Binder design against a Gemmatimonadota coiled-coil protein, round by round

The target is a coiled-coil domain-containing protein from Gemmatimonadota.

Target sequence: MDWKAKFQDVLTDLERERDELRVRMHLAKAEARDELAKLDEKLDELRFRAGAARTEAKSAMGEIGEAAGRLADEIREGYDRVRKTL

Starting antibody Fv, heavy chain then light chain, each numbered sequentially from 1: VH: QVQLVQSGAEVKETGESLNISCKVSGNIFTSSYLSWVRQMPGNGLEWMGRIGLGSSLTNYRPSFQGHVTISADKSTSTAYLQWRSLKASDTAMYYCARLQPLRAPGFFSLGSFDIWGQGTMVTVSS VL: EIVMTQSPLTLPVTPGAPASISCRSSQSLVYVNGNDELDWYLQKPGQSPQLLIYLVSKRFSGVPDRFSGSGSGTDFTLKISRVEAEDVGVYYCMQTLSLYDFGQGTRLEIK

Computed backbone of the complex, before any changes:
């Protein structure tokens, strides 16, 4: 129920996935590098949404949480696609 | 060497539209946010909004939402700041600045404005 | 939006003397990884802003070591150990935790 704690866990997991893929980025084809670049921007946007929830009331808005959840799922799916090409 | 090159100075009247640009030279990747920063005469810096060149995601400072439109053209690595109807209070210097979202593994940050354009002076007379 | 408050707003300094600029945020700038998300920028007369310090205390490439940053939470400080003529300009802190907010600026002047 604590949206801030939930987003912190999600961000930590996605940052770990990013770091794992970046270690192998030198093996990536141009298309995979382009996808990683877009995912970096999306992860930064997710970080903003988590920051916004942190600077607002602790009762994080349901709309903010749902939009952030959809973005997190999109990022995770993107990392899975890139991983399959490595 | 990455550079941000902005369009030239503008002299306009209230009610006119305007579109100014910021081109990234030497663009190798699409993973950059470009921000617009306003500096009114004699005043400090004010972040207006940003756009991701790869994703087209935008964020605006609420006070600028609806007053300006930020857009980008991926094929030319150019970001734009547009007004539909200028006000005299839009008289200011406008900078674009680049954010590299990734600095180091395991250390996620929004990054910093490490490269700035030369500025575009916009003068709006009533 | 996070309010960033700098002091002093104008700082006259004798050449060679130290300078200290304060920046206070309306809320904690600590990110989930424990880092404080704060930058310092310098705008020299007639120039675009330039990055000096990121993540509170890390000097950007080419920035002399007489510049140092410190602080945590809501209180941050930029120090110049020995002010030189080329340091004249306006110094801004900026939070990077929730998008971006600049402080109002501190004008460093040689007296």
């Amino acid at each position: 129920m604590d949206w801030k704690a939930k987003f912190q866990d999600v961000l930590t997991d996605l940052e770990r996935e990013r770091d794992e893929l970046r270690v192998r980025m030198h093996l990536a084809k141009a298309e995979a590098r382009d996808e990683l670049a877009k995912l970096d921007e999306k992860l930064d946007e997710l970080r903003f949404r988590a920051g916004a929830a942190r600077t607002e009331a602790k009762s994080a808005m349901g709309e903010i949480g749902e939009a952030a959840g959809r973005l997190a799922d999109e990022i995770r799916e993107g990392y899975d696609r890139v991983r399959k090409t490595l | 060497q990455v550079q941000l090159v902005q369009s030239g100075a503008e002299v306009k009247e209230t009610g006119e539209s305007l579109n100014i640009s910021c081109k990234v030279s030497g663009n190798i990747f699409t993973s950059s946010y470009l921000s617009w920063v306003r500096q009114m005469p004699g005043n400090g810096l004010e972040w207006m909004g940003r756009i991701g060149l790869g994703s087209s995601l935008t964020n605006y400072r609420p006070s600028f939402q609806g007053h300006v439109t930020i857009s980008a053209d991926k094929s030319t690595s150019t970001a734009y700041l547009q007004w539909r109807s200028l006000k005299a209070s839009d008289t200011a210097m406008y900078y674009c600045a680049r954010l590299q979202p990734l600095r180091a593994p395991g250390f996620f940050s929004l990054g910093s404005f490490d490269i700035w354009g030369q500025g575009t002076m916009v003068t709006v007379s009533s | 939006e996070i309010v960033m408050t700098q002091s002093p707003l104008t700082l006259p300094v004798t050449p060679g003397a130290p300078a200290s600029i304060s920046c206070r945020s309306s809320q904690s700038l600590v990110y989930v990884n424990g880092n404080d998300e704060l930058d310092w920028y310098l705008q020299k007369p007639g120039q675009s802003p330039q990055l000096l310090i990121y993540l509170v205390s890390k000097r950007f490439s080419g920035v002399p070591d007489r510049f140092s940053g410190s602080g945590s939470g809501t209180d941050f400080t930029l120090k110049i150990s020995r002010v030189e003529a080329e340091d004249v300009g306006v110094y801004y802190c900026m939070q990077t935790l929730s998008l971006y907010d600049f402080g109002q600026g501190t004008r460093l002047e040689i007296k």

All structures and binding effects described here, plausible as they may be, are computed predictions, not measurements.

Round 1 combined two mutations in the first CDR loops, heavy-chain F29V and light-chain V32I. The starting complex could not be modelled reliably, so the old contacts are unknown. Predicted affinity increased, and the pair became the baseline. Light-chain I32 now sat against target Q8, while heavy-chain V29 had no lasting contact. Isoleucine's slightly larger greasy side chain may help, but the two mutations were not separated.

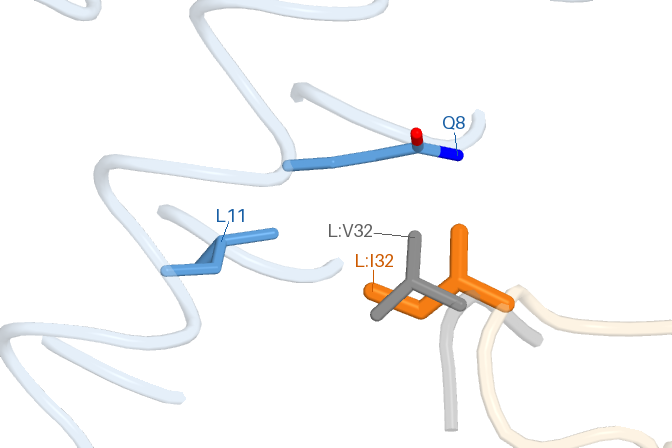
Light-chain V32I near target Q8 and L11, with the old side chain in gray, the new one in orange and the target's residues in blue. Here and below, any dashes link polar atoms that lie close in one sampled model; the discussion ignores those that don't recur across predictions.

Round 2 changed four positions: heavy-chain S31D and Y33W in CDR-H1, heavy-chain L110Q in CDR-H3, and light-chain Y31D in CDR-L1. In the baseline, S31 lightly touched target A37, D40 and E41. Y33 hydrogen-bonded through its side chain to the backbone of E41 and lay against E41 and D44. L110 covered R47 and F48, and light-chain Y31 rested on R47. The modelled interface deteriorated severely, and the variant could not be placed with confidence. One likely contributor is heavy-chain D31, which puts a negative charge near acidic D40 and E41. The baseline stayed.

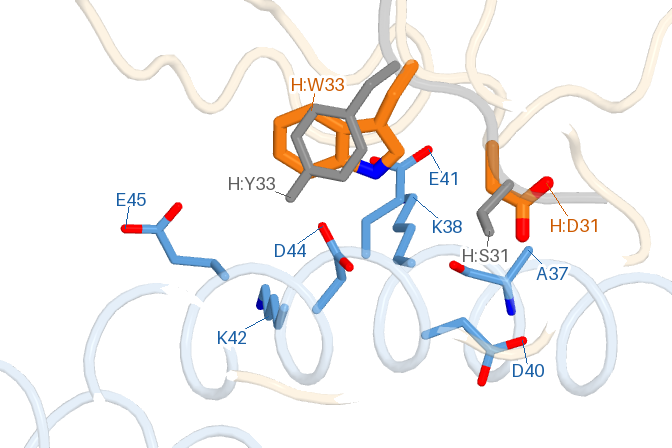
Heavy-chain Y33W and S31D laid onto the earlier design's pose, near target A37, K38, D40, E41, K42, D44 and E45.

Round 3 paired heavy-chain L57Y, in CDR-H2, with light-chain Y31V. L57 had been packing against target K42 and E45, and Y31 against R47. Together the mutations were predicted to be highly damaging, and no trustworthy arrangement emerged, so the baseline was kept. Tyrosine may be too bulky where leucine fitted, though the light-chain change could equally be to blame.

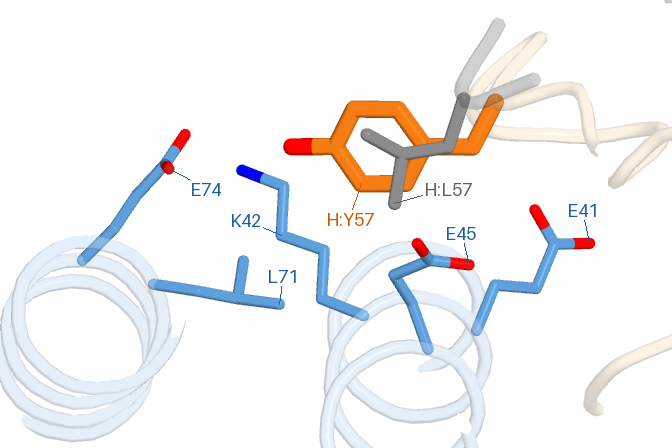
Heavy-chain L57Y near target E41, K42, E45, L71 and E74.

Round 4 brought in heavy-chain R50S and S55Q, both in CDR-H2, with light-chain S28A and Y100F. R50 had formed salt bridges with target D44 and E45 and covered F48. S55 had hydrogen-bonded to E41 through its backbone and made a further hydrogen bond to that residue. Light-chain S28 only grazed R54, and Y100 leaned on F48. Predicted binding was far weaker, with the new contacts left unresolved. Losing arginine's positive charge opposite two acids is a plausible cause, but four changes were mixed. The baseline did not move.

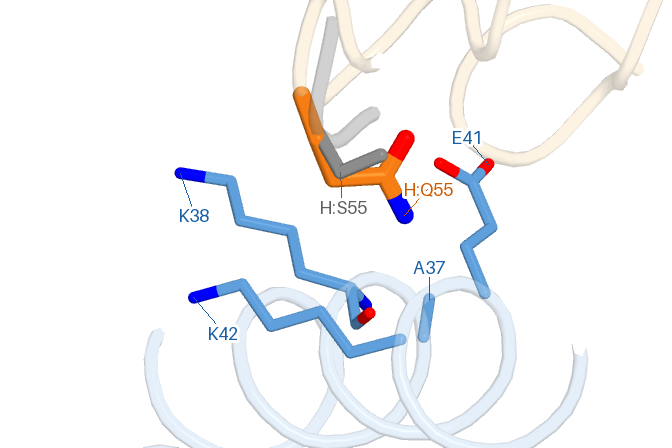
Heavy-chain S55Q laid onto the earlier design's pose, near target A37, K38, E41 and K42.

Round 5 combined heavy-chain Y33T, S55Q and L57W with light-chain S98V in CDR-L3. The three heavy-chain residues had the contacts already described, with E41 and D44, with E41, and with K42 and E45. Light-chain S98 made slight contact with F48 and T55. This set was predicted to impair binding drastically, and again the model gave no dependable pose. Threonine lacks tyrosine's aromatic ring, which may matter, but no single mutation can be held responsible. The baseline was unchanged.

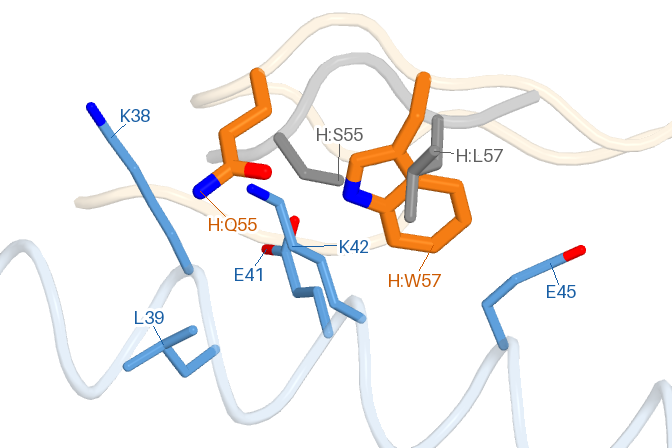
Heavy-chain S55Q and L57W laid onto the earlier design's pose, near target K38, L39, E41, K42 and E45.

Round 6 tested heavy-chain R50L alone. This is the arginine that bridged target D44 and E45 while lying over F48. Predicted affinity decreased sharply, and the complex could no longer be positioned reliably. Leucine can offer a greasy surface but no charge, so the salt bridges were probably important. The baseline kept its arginine.

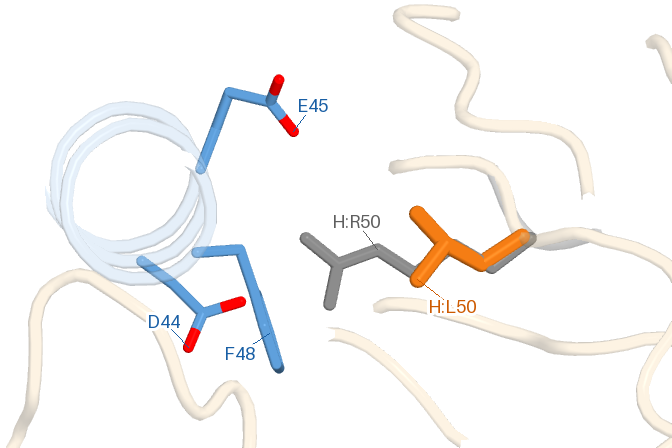
Heavy-chain R50L laid onto the earlier design's pose, near target D44, E45 and F48.

Round 7 was another single mutation, heavy-chain G54N in CDR-H2. G54 had offered only a backbone hydrogen bond to target E41. The change was predicted to be advantageous, and N54 entered the baseline. It kept the backbone bond, added another hydrogen bond to E41, and packed against A37, K38 and E41. Light-chain I32 also gained contact with K4. Asparagine's polar side chain likely suits this charged patch better than glycine, which has none.

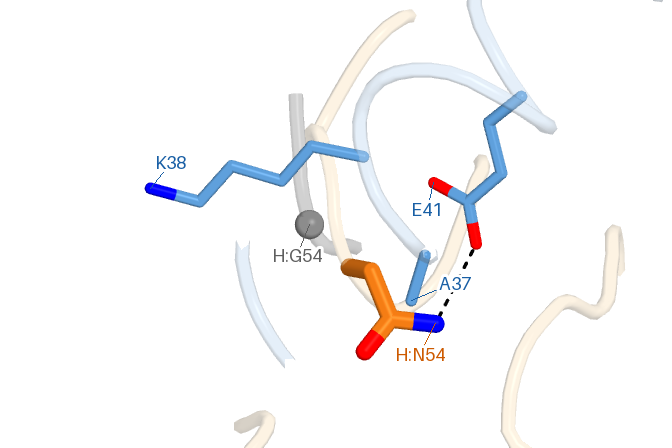
Heavy-chain G54N near target A37, K38 and E41.

Round 8 joined heavy-chain T30F in CDR-H1 to L53K in CDR-H2. T30 made only marginal contact with target A37, while L53 gave a backbone hydrogen bond to E41. The modelled interface deteriorated, so neither mutation was kept. F30 did pack against R22 and M25, and K53 retained its backbone bond, but neighbouring heavy-chain S32 lost its own backbone bond to E41. That loss may be part of the story, since the new contacts alone would not suggest a decline.

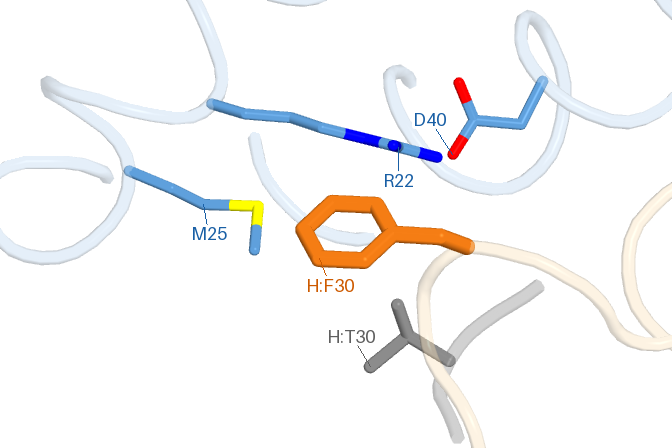
Heavy-chain T30F near target R22, M25 and D40, with the old binder laid onto the new pose.

Round 9 altered two adjacent CDR-H1 residues, heavy-chain S31G and S32L. S31 had rested on target A37, and S32 had hydrogen-bonded to E41 through its backbone. Predicted binding was stronger, and both mutations joined the baseline. G31 now made a backbone hydrogen bond to D40, and L32 preserved the one to E41. Less welcome was heavy-chain K74, a framework residue, coming near the like-charged K38. Glycine's lack of a side chain may have let the loop settle closer, though L32 could have contributed.

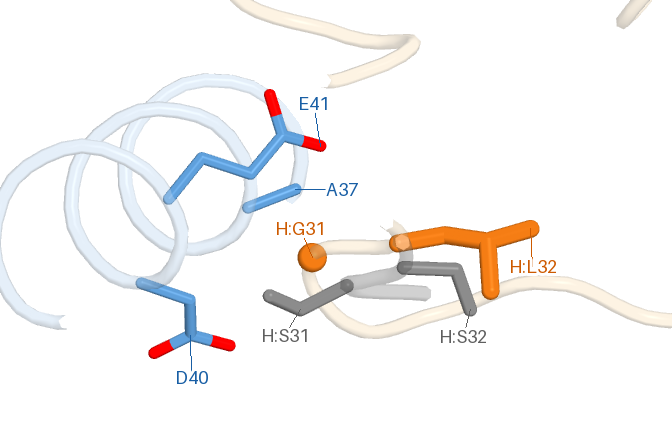
Heavy-chain S31G and S32L near target A37, D40 and E41.

Round 10 included heavy-chain V29F, L53I and S109G, plus light-chain S98A. V29 brushed target M25 and A37, L53 held its backbone bond to E41, S109 had no stable contact, and S98 skimmed G51 and A52. The combination was predicted to improve binding and became the baseline. F29 lightly touched R22, M25 and R33, I53 kept the backbone bond, G109 skirted R47, and A98 grazed F48. Heavy-chain K74 now formed a salt bridge with D34, an attraction of opposite charges that may have helped. Which mutation mattered remains open.

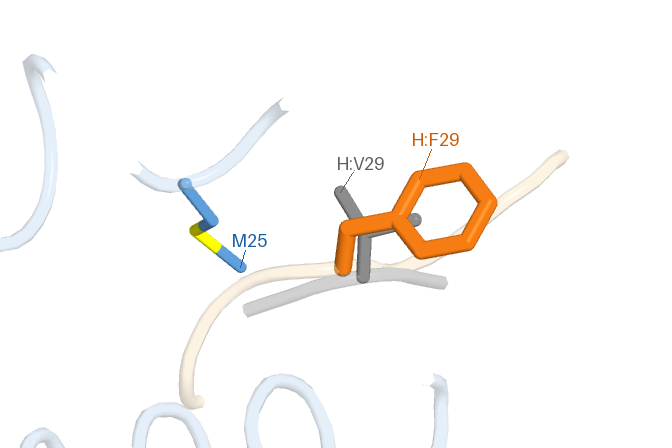
Heavy-chain V29F near target M25.

Round 11 paired heavy-chain P101L in CDR-H3 with light-chain S28G. P101 had no settled target contact, and S28 barely reached R54. Predicted affinity was essentially unchanged, so the baseline remained. L101 made a glancing contact with R47, G28 made none, and light-chain Q27 picked up T55. Both sites seem too peripheral to matter much.

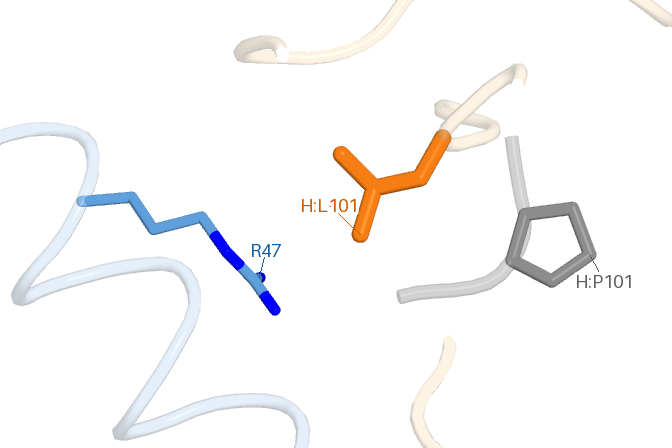
Heavy-chain P101L near target R47, with the old binder laid onto the new pose.

Round 12 put heavy-chain G31I together with N54T. G31 supplied the backbone bond to target D40, and N54 had its packing and two hydrogen bonds at the A37, K38 and E41 patch. Predicted binding was much weaker, and the baseline held. I31 only brushed E41, T54 lost one hydrogen bond and its packing on E41, and L32 lost its backbone bond there. Light-chain Q27 and V30 gained contacts with T55 and R54. Isoleucine's bulk may have disturbed the loop, but T54 is also a suspect.

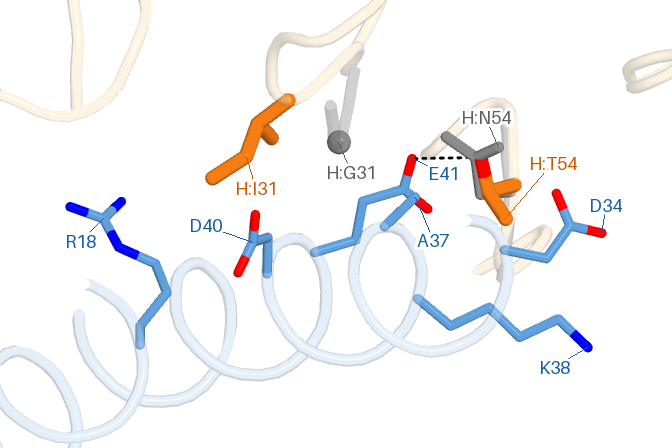
Heavy-chain N54T and G31I near target R18, D34, A37, K38, D40 and E41.

Round 13 made heavy-chain N54G, P105G and L110S alongside light-chain N33D. N54 was still anchored at E41, P105 hardly touched E15, L110 covered R47 and F48, and N33 grazed Q8. The set was predicted to be severely damaging, leaving the baseline in place. G54 kept only its backbone bond, S110 had weak contacts with D44 and R47, and I53 lost its bond to E41. Removing N54's polar side chain fits the decline, but the mixture prevents a firm assignment.

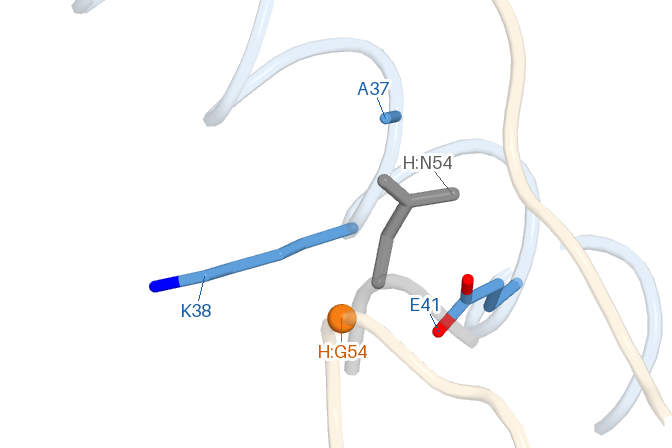
Heavy-chain N54G near target A37, K38 and E41.

Round 14 tried heavy-chain F107R alone, in CDR-H3, where F107 had no steady target contact. The mutation was predicted to be tolerated, with no real gain, and was not carried forward. R107 formed a salt bridge with D44 but also sat near like-charged R47, so attraction and repulsion may have offset each other.

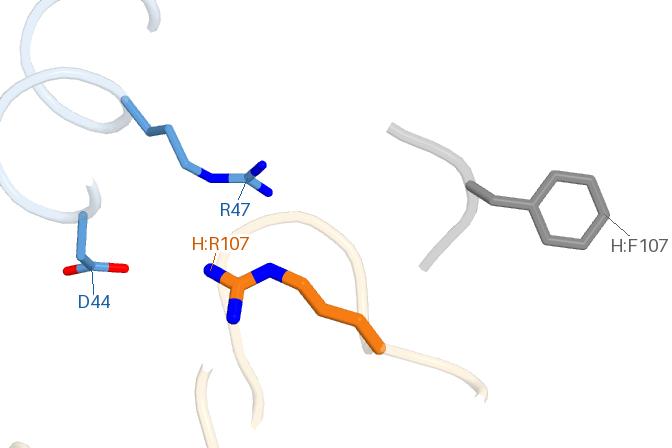
Heavy-chain F107R near target D44 and R47, with the old binder laid onto the new pose.

Round 15 tested light-chain Y31F by itself. Y31's side chain hydrogen-bonded to the backbone of target R47, and the residue packed against A50 and G51. Predicted binding held steady, and the baseline stayed put. F31 gave up the hydrogen bond but packed on L11, R47, A50 and G51. The retained aromatic ring probably compensated.

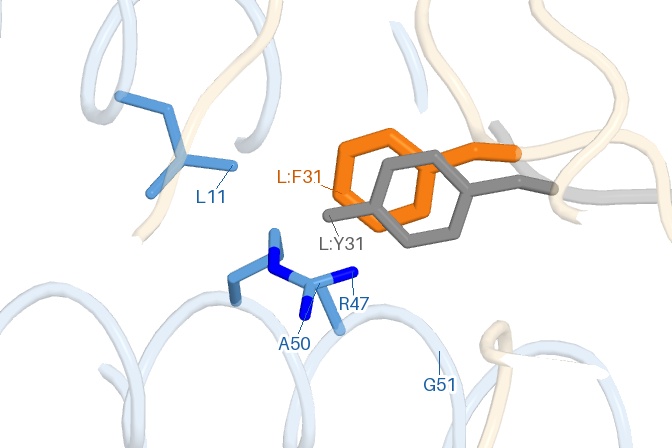
Light-chain Y31F near target L11, R47, A50 and G51.

Round 16 repeated heavy-chain P105G and L110S, now with light-chain L99S and Y100P. L110 covered target R47 and F48, L99 and Y100 both leaned on F48, and P105 was marginal. Surprisingly, the modelled interface was neither better nor worse overall, and the baseline was retained. Most of those contacts faded, as did the K74 salt bridge to D34, while heavy-chain L57 gained E45 and N59 gained F48. These replacements may have softened the loss, though the contacts do not fully explain it.

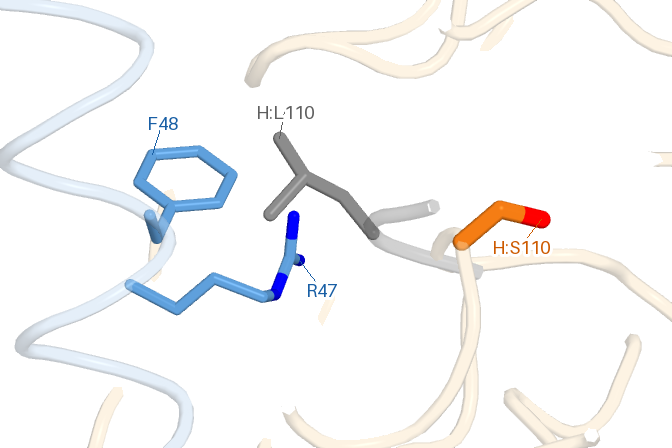
Heavy-chain L110S near target R47 and F48.

Round 17 changed only heavy-chain L32R, at the residue whose backbone bonds to target E41. Predicted affinity decreased, and L32 remained in the baseline. R32 kept that backbone bond, and contacts even appeared elsewhere, from heavy-chain F29 to M25 and from light-chain V30 to R54. The contacts therefore do not account for the decline.

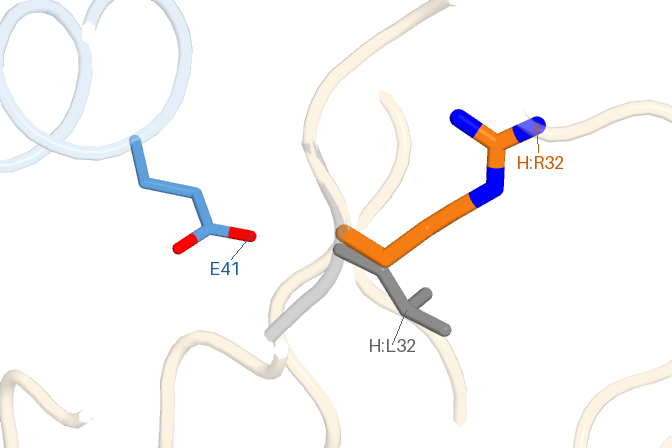
Heavy-chain L32R near target E41.

Round 18 combined heavy-chain L102F with light-chain Y31F. L102 packed on target D40, E41 and D44, and Y31 had its familiar contacts with R47, A50 and G51. The pair was predicted to be tolerated without benefit, so the baseline did not change. F102 barely met D40, while F31 packed on L11, R47, A50 and G51, which may have balanced the loss.

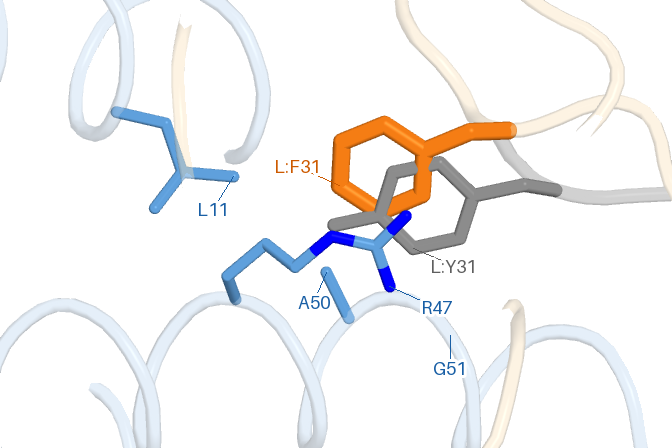
Light-chain Y31F near target L11, R47, A50 and G51.

The best design overall was therefore the one from round 10, with predicted binding far stronger than at the start and a modelled interface of moderate confidence.

Final design, heavy chain then light chain: VH: QVQLVQSGAEVKETGESLNISCKVSGNIFTGLYLSWVRQMPGNGLEWMGRIGINSSLTNYRPSFQGHVTISADKSTSTAYLQWRSLKASDTAMYYCARLQPLRAPGFFGLGSFDIWGQGTMVTVSS VL: EIVMTQSPLTLPVTPGAPASISCRSSQSLVYINGNDELDWYLQKPGQSPQLLIYLVSKRFSGVPDRFSGSGSGTDFTLKISRVEAEDVGVYYCMQTLALYDFGQGTRLEIK

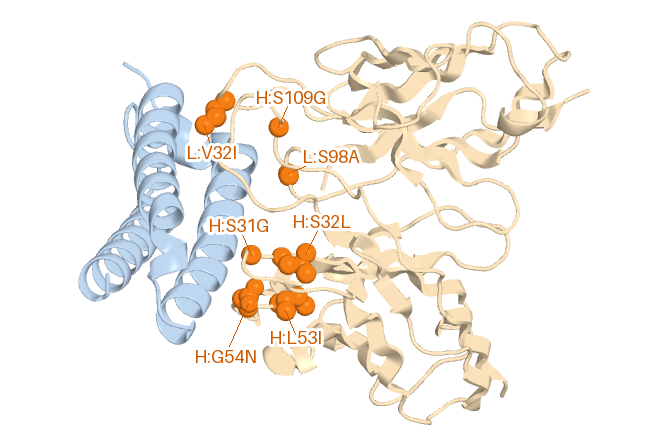
The whole final complex, with the target in pale blue, the binder in pale orange and the side chains that differ from the start as orange spheres.

What this target appears to want is a heavy chain that answers its acidic stretch, D40, E41, D44 and E45. The clearest requirement is a positive charge at heavy-chain position 50, since R50L alone was heavily penalised. At position 54, the predictions favor asparagine. It beat glycine in a direct test, and later sets that replaced it with threonine or glycine did poorly, though other mutations came along. Position 32 favors leucine over arginine. Position 31 seems to suit glycine, while aspartate and isoleucine appeared only in sets that fell sharply.

Y33, S55 and L57 are best left alone for now. Larger residues at 55 and 57, and either tryptophan or threonine at 33, featured only in failing combinations, so the caution is reasonable but unproven. At position 53, the backbone bond to E41 persisted with leucine, lysine and isoleucine. Isoleucine came with a gain and lysine with a loss, each in company.

On the light chain, I32 offers a greasy contact to W3, K4, F7, Q8 and A50. Position 31 wants an aromatic ring, as phenylalanine served about as well as tyrosine, whereas aspartate and valine appeared in poor sets. The contacts around F48 from heavy-chain L110 and light-chain L99 and Y100 look more forgiving, because one combination weakened all three without a predicted penalty. Heavy-chain positions 101, 102 and 107 also tolerated the changes tried. Overall, the predictions favor protecting R50 and N54 first, avoiding added negative charge or bulk beside the acidic stretch, and testing the uncertain positions one at a time.